The starting design was a 65-residue minibinder that laid two helices against its target, a peptidase M41 domain-containing protein from Frankiaceae.

Target sequence: MSKDHRRIVAVHEAGHWLAAREYAARGVQATLTTTPRGGARGITTLRRWRGSDLQFVAYTLAGATAARLITGDAGLHGSDDLQVARTVCRNIHADISDAEHLAATLVRTHRRHIERAARQLYDTGRI

Starting binder: MILDYEDIGQWLQYITYLLDKAKKILKKKGDKNSKSIKKIIKKLDKADDETDEAVEEFIKEFEKD

On the binder's first helix, Tyr14 and Tyr17 covered a largely hydrophobic target surface that included Trp49, Phe56, Val84 and Val88. The second helix offered acidic side chains to the target's Arg47 and Arg48, and rested its Phe62 on the target's strands. Each structure here, and the effect of each sequence change, was computed rather than measured. Every step modified the best design so far, called the incumbent.

With K23G+E56A+E63D in place, the binder was predicted to underperform the starting design by a wide margin. Binder Glu56 and Glu63 had formed salt bridges with target Arg47 and Arg126, while binder Lys23 sat near the like-charged target Arg48. The variant could not be placed reliably. Disrupted salt bridges or a helix-loosening glycine may have contributed.

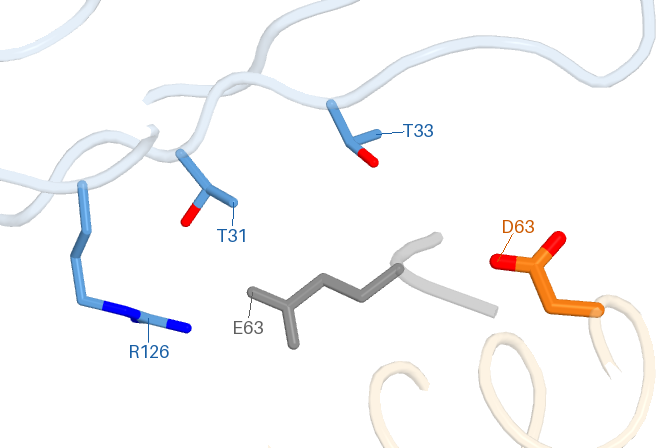
E63D, overlaid on the earlier pose near target Thr31, Thr33 and Arg126, with the old side chain gray, the new one orange and target residues blue. The close-ups each come from a single predicted structure, whose polar contacts are dashed; a bond that most other predictions lack is treated as absent in the text.

Predicted binding with E6S+Y14K+K21S went down sharply, and no dependable arrangement emerged. Binder Glu6 had touched target Arg41, Tyr14 had covered target Val84, Thr87 and Val88, and Lys21 had paired with target Asp53. A lysine would seem ill suited to those valines, though its effect cannot be separated from that of the serines.

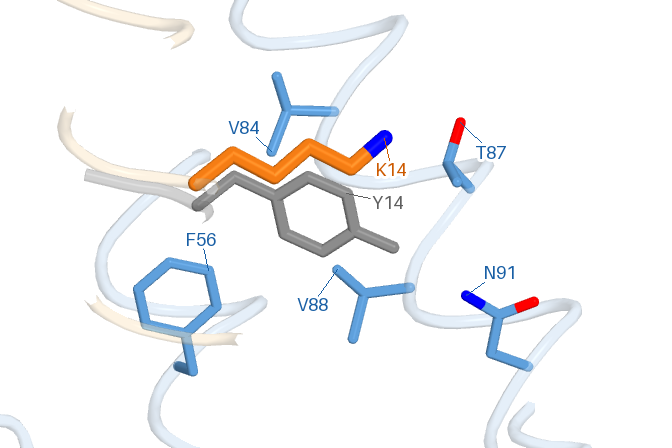
Y14K beside target Phe56, Val84, Thr87 and Val88.

G9S+D65I was likely a setback. The binder's new Ser9 leaned on target Ile43, which glycine had only grazed, and Ile65 reached target Pro36. Elsewhere, binder Phe62 lost its backbone hydrogen bond to target Arg41, and binder Glu6 came close to target Glu13. That loss and the meeting of negative charges may have outweighed the added packing.

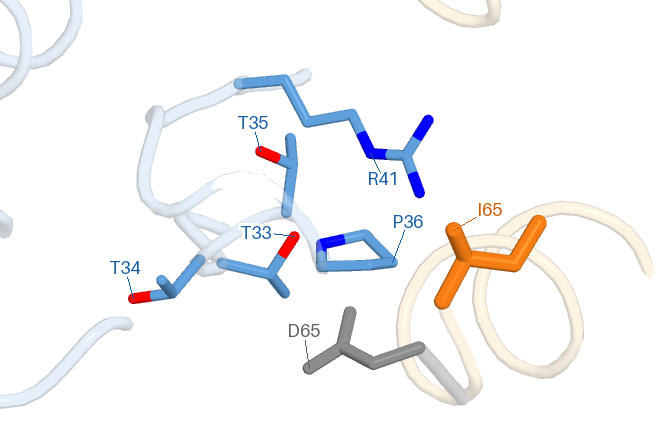
D65I near target Thr33, Thr34 and Pro36.

The predicted verdict on Y14M+D20Y+E61Y was a setback. Binder Met14 kept the tyrosine's packing partners, and Tyr61 found no lasting contact. Binder Tyr20 lay against target Trp49 and Arg50, moving this position's hydrogen bond from the target backbone at Trp49 to Gly51. Removing an aspartate from beside target Arg48 may have cost some electrostatic attraction.

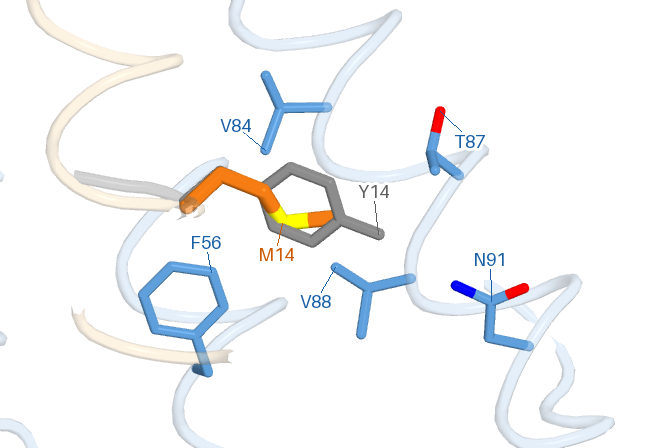
Y14M with target Val84, Thr87 and Val88.

The modelled affinity of K21R+D48N came out ahead of the starting design's. Binder Arg21 kept the salt bridge to target Asp53 and also packed against it, as a broad guanidinium group can. Binder Asn48 stayed against target Arg48 but gave up its salt bridge. With some packing also lost at binder Trp11 and Tyr14, the contacts do not clearly explain the gain. This variant became the incumbent.

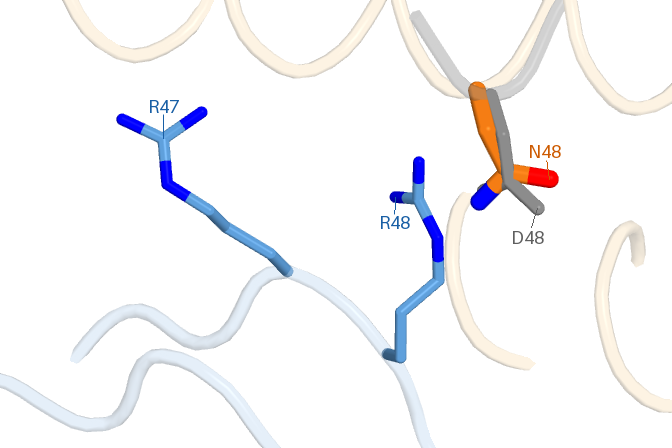
D48N next to target Arg47 and Arg48.

With E6K+W11A+V55I in place, the binder was predicted to outperform the incumbent. Where binder Glu6 had only brushed target Arg41, Lys6 formed a salt bridge with target Glu13 and a hydrogen bond with target His12, suggesting that a positive charge suited this spot. The bulkier Ile55 kept hold of target Thr45 and extended to target Arg47. Ala11 gave up the tryptophan's hydrogen bond to target Asp80, apparently an affordable loss. All three substitutions were carried forward.

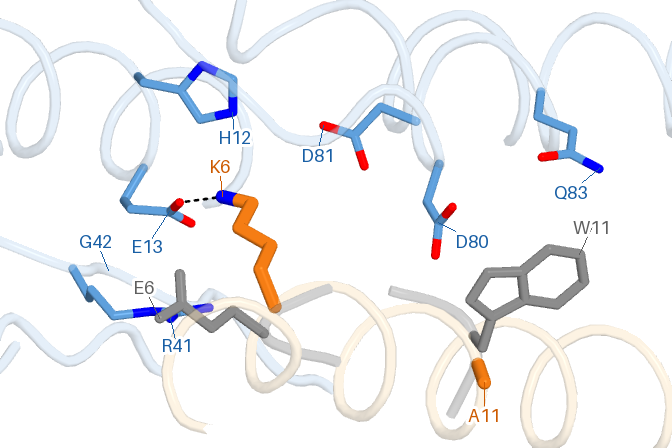
E6K+W11A among target His12, Glu13, Arg41 and Asp80.

Computed binding with Y17L+N48Q fell steeply, leaving no trustworthy placement. Binder Tyr17 had nestled among target Trp49, Phe56 and Val88 while hydrogen bonding to target Asp53, and binder Asn48 had rested on target Arg48. Leucine is hydrophobic but lacks both the ring and the hydroxyl, a plausible cause that this pair alone could not establish.

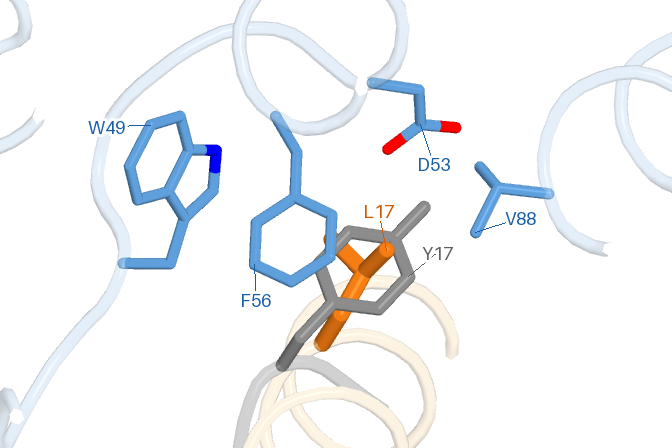
Y17L amid target Trp49, Asp53, Phe56 and Val88.

I2S+Y17Q was likely a major setback, and the binder's position was again uncertain. Binder Ile2 sat in a loop with no persistent target contact, so suspicion falls mainly on the loss of Tyr17. Glutamine can make hydrogen bonds, but it offers no aromatic face to target Trp49 and Phe56.

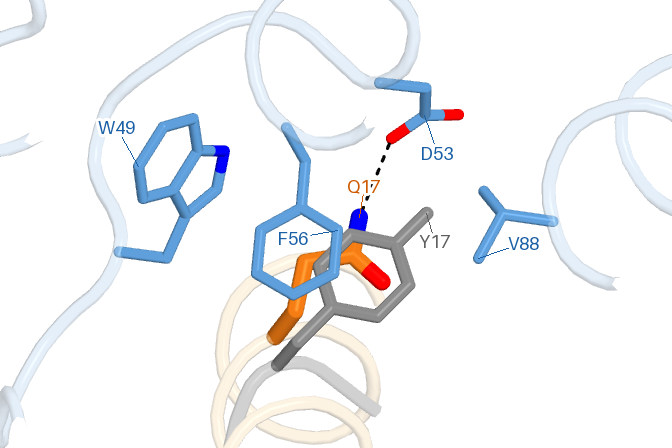
Y17Q with target Trp49, Asp53, Phe56 and Val88.

In sum, L3M+Y5I+E63Q was predicted to be roughly neutral. Binder Ile5 packed against target Arg41, which the tyrosine had scarcely reached, while Met3 had no steady partner. Binder Gln63 lost the glutamate's salt bridge to target Arg126. Gains and losses may have cancelled, or each may have mattered little. The incumbent stayed.

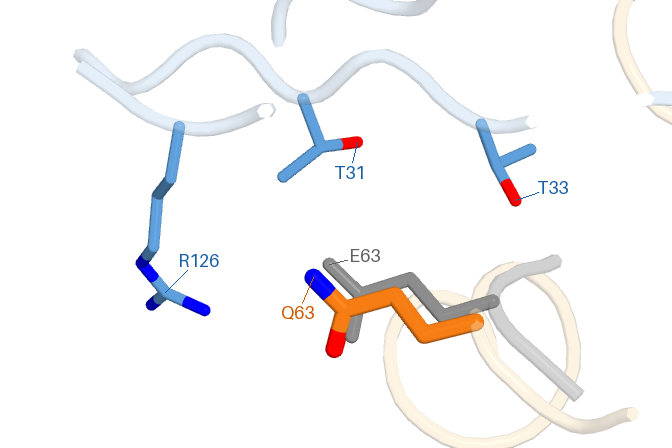
E63Q near target Thr31, Thr33 and Arg126.

The expected affinity of R21Y+D65S came out far behind the incumbent's. Binder Tyr21 still touched target Asp53 but could not form the arginine's salt bridge, and neighbouring Tyr17 lost its packing on the same aspartate. Binder Ser65 traded contact with target Pro36 for a hydrogen bond to target Arg41. Leaving that aspartate without a positive partner is a reasonable, though unisolated, explanation.

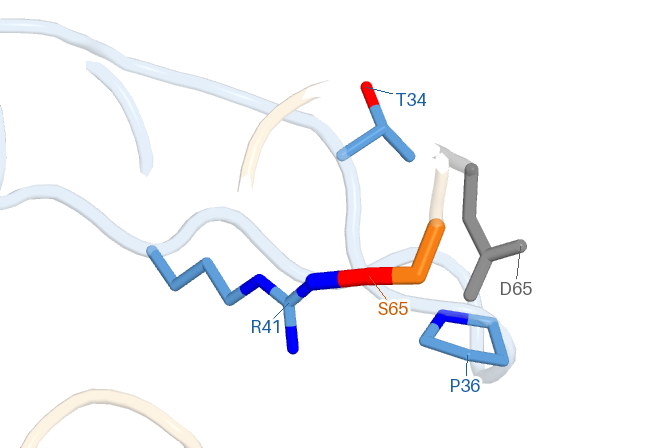
D65S beside target Thr34, Pro36 and Arg41.

With Q13N alone, the binder was predicted to beat the incumbent. Binder Gln13 had packed against target Thr45 and Leu46 and hydrogen bonded to the latter's backbone. Asparagine, one methylene shorter, kept these contacts and added hydrogen bonds to the target's Thr44 backbone and Tyr59. Binder Tyr14 also gained contact with target Phe56, and binder Thr16 with target Leu46 and Arg48. The shorter amide apparently fitted the strand edge more closely, and it was kept.

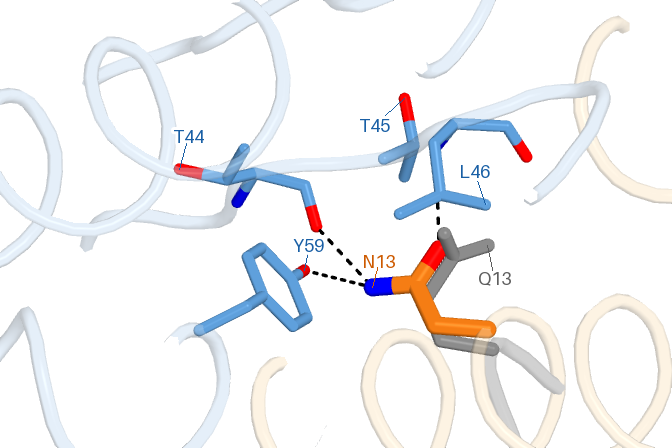
Q13N against target Thr44, Thr45, Leu46 and Tyr59.

Predicted binding with D4E+Y17R+F62Y dropped a long way, and the variant had no reliable docked position. Binder Asp4 had lacked a steady contact, but Tyr17 and Phe62 had both been well surrounded. Although arginine could in principle pair with target Asp53, it probably filled the tyrosine's hydrophobic site poorly. The extra hydroxyl on binder Tyr62 might also have crowded the target's strands.

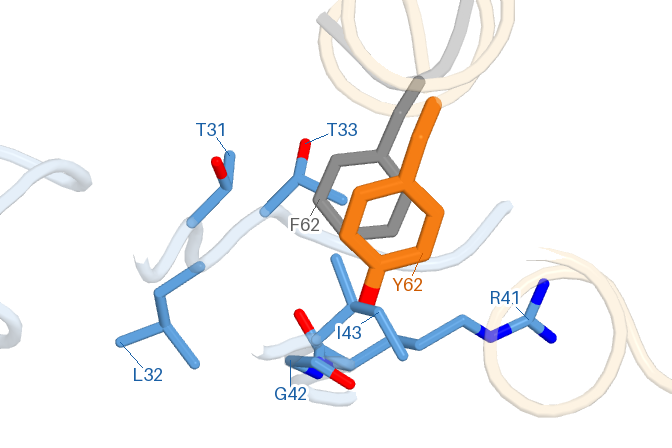
F62Y, overlaid on the earlier pose, with target Thr31, Thr33, Arg41, Gly42 and Ile43.

D20Q+F62Q+E63D was likely a large setback. Binder Phe62 had spread across target Thr31, Thr33, Arg41, Gly42 and Ile43, whereas Gln62 merely skimmed Thr33. Binder Asp63 retained the bridge to target Arg126, but Gln20 lost the hydrogen bond to the target's Trp49 backbone. Binder Asp49 and Asp52 also lost their bridges to target Arg48, so the damage may have come from both regions.

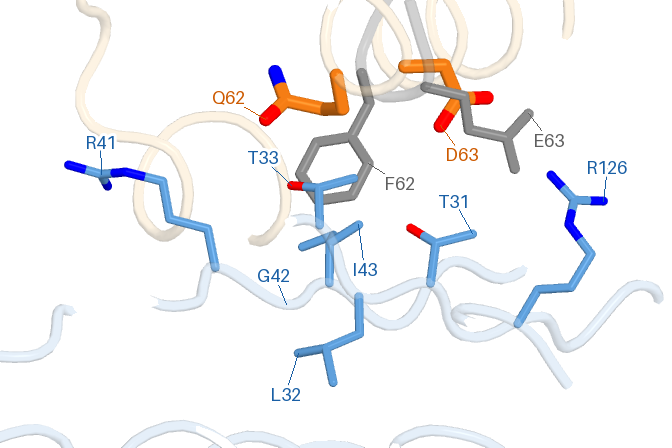
F62Q+E63D near target Thr31, Thr33, Ile43 and Arg126.

The computed verdict on Q10Y+Y14Q+F62D was a severe setback. Binder Tyr10 preserved the glutamine's contacts with target Asp80 and Asp81, but Gln14 let go of target Phe56 and Val88. Binder Asp62 exchanged broad ring packing for a salt bridge and backbone hydrogen bond to target Arg41. The new polar contacts seemingly could not make up for the missing aromatic surfaces.

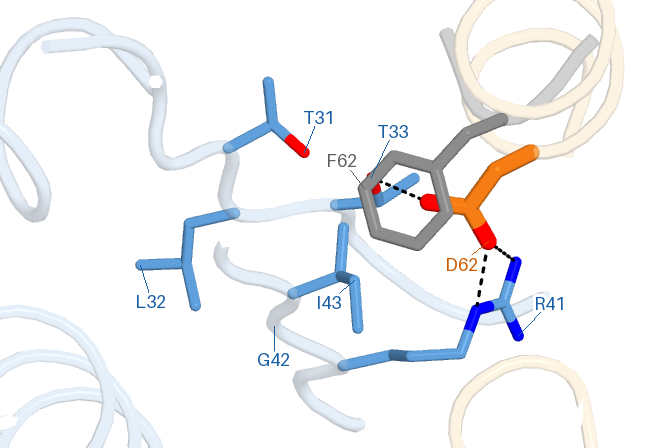
F62D with target Thr31, Thr33, Arg41 and Ile43.

Set against the incumbent, the modelled affinity of N13H+E56I came out far behind. Binder His13 kept a hydrogen bond to the target's Thr44 backbone but lost those to target Leu46 and Tyr59. Binder position 56 hardly reached target Arg47 before or after, which points toward the histidine ring fitting less well than the small amide.

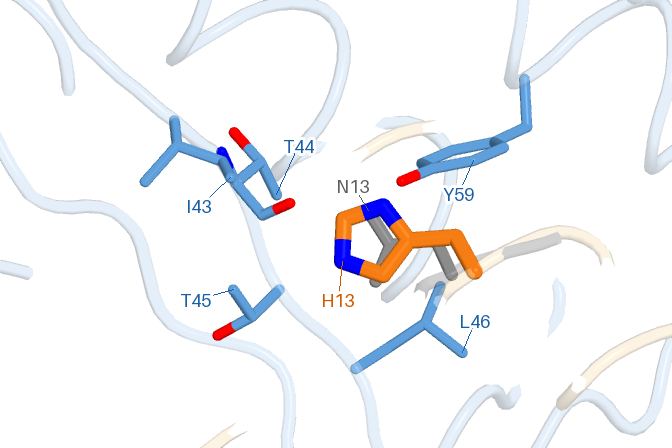
N13H beside target Thr44, Thr45, Leu46 and Tyr59.

With Y5F+K6Q+Y17V in place, the binder was predicted to fall well short of the incumbent, and it found no convincing position on the target. Binder Tyr5 had rested on target Arg41, a contact that phenylalanine might preserve. Neutral Gln6, however, could not reproduce the lysine's salt bridge to target Glu13. Binder Val17 was probably too small to span target Trp49, Phe56 and Val88, and it had no hydroxyl for target Asp53. The result echoed the earlier steps that removed Tyr17.

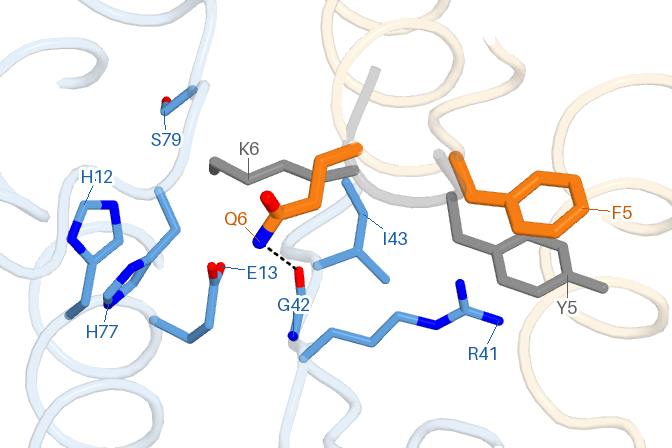
Y5F+K6Q near target His12, Glu13, Arg41 and Ile43.

Predicted binding with N48Q by itself stayed about where it was. Glutamine rested on target Arg48 much as asparagine had, although binder Asp49 lost its bridge to that arginine. The substitution was not kept, but its mildness suggests that Y17L caused most of the earlier fall with Y17L+N48Q.

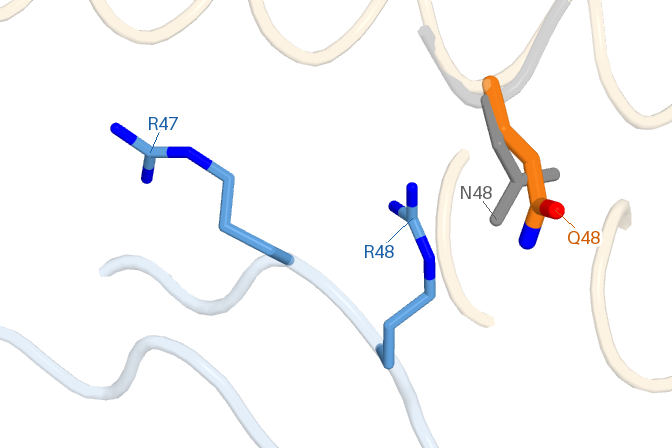
N48Q next to target Arg47 and Arg48.

D7K+Q10M+E56D was likely an improvement. Binder Asp7 had sat close to the equally negative target Asp80, and Lys7 turned that encounter into a salt bridge. Binder Met10 gave up the glutamine's hydrogen bond to target Asp81 but packed along target Asp80, Asp81 and Val84, while binder Tyr14 lost touch with that valine. On the second helix, Asp56 formed a salt bridge with target Arg47, which the glutamate had only grazed. Better charge pairing and the methionine's packing may each have helped, and all three substitutions were carried forward.

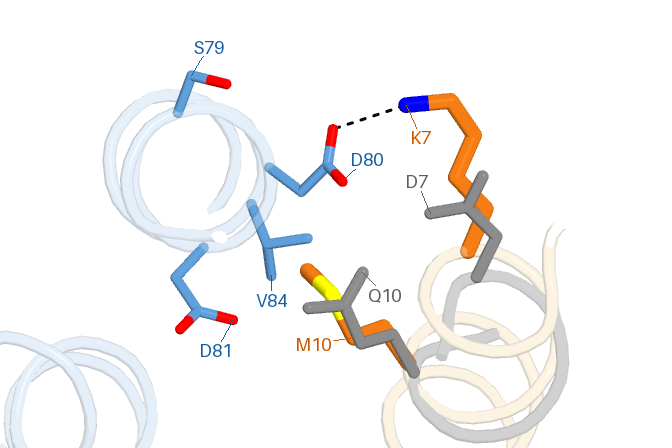
D7K+Q10M with target Ser79, Asp80, Asp81 and Val84.

That variant was the best design overall, with a confidently modelled interface and far better predicted binding than the start. It carried E6K+D7K+Q10M+W11A+Q13N+K21R+D48N+V55I+E56D.

Final binder: MILDYKKIGMALNYITYLLDRAKKILKKKGDKNSKSIKKIIKKLDKANDETDEAIDEFIKEFEKD

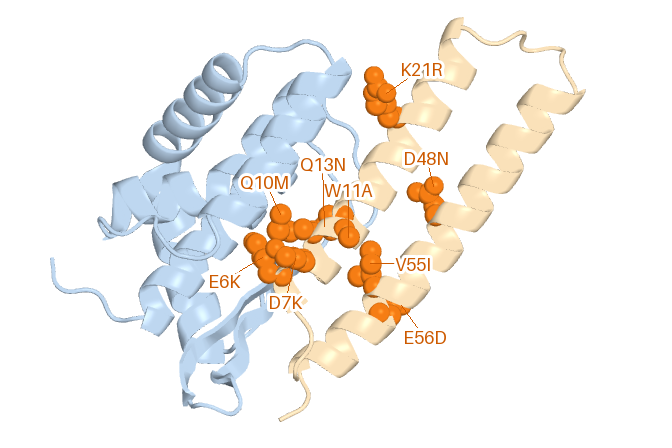
The whole final complex, with the target pale blue, the binder pale orange and the side chains that differ from the start as orange spheres.

Against this target, the predictions favor a binder anchored by aromatic side chains. The clearest case is binder Tyr17, with its ring among target Trp49, Phe56 and Val88 and a hydrogen bond to target Asp53. Every variant with leucine, glutamine, arginine or valine there fared far worse. Binder Tyr14 beside it and Phe62 on the target's strands also look worth keeping, although each was only ever replaced alongside other residues. At binder position 13, asparagine is favored for its hydrogen bonds to the target's strand edge and Tyr59, the one gain traced to a single substitution.

Around those anchors, the predictions mostly favor complementary charge. On the binder's first helix, that means Lys6, Lys7 and Arg21 facing target Glu13, Asp80 and Asp53, with binder Met10 packing nearby. On the second, it means aspartates at 49, 52 and 56 facing target Arg47 and Arg48, with binder Ile55 against target Thr45. Not every salt bridge appears essential, since neutral amides were tolerated at binder positions 48 and 63. The changes to avoid are those that strip the aromatic rings, put histidine at binder position 13, remove binder Asp20 or the positive charge at 21, or point acidic side chains toward the target's Glu13 and Asp80.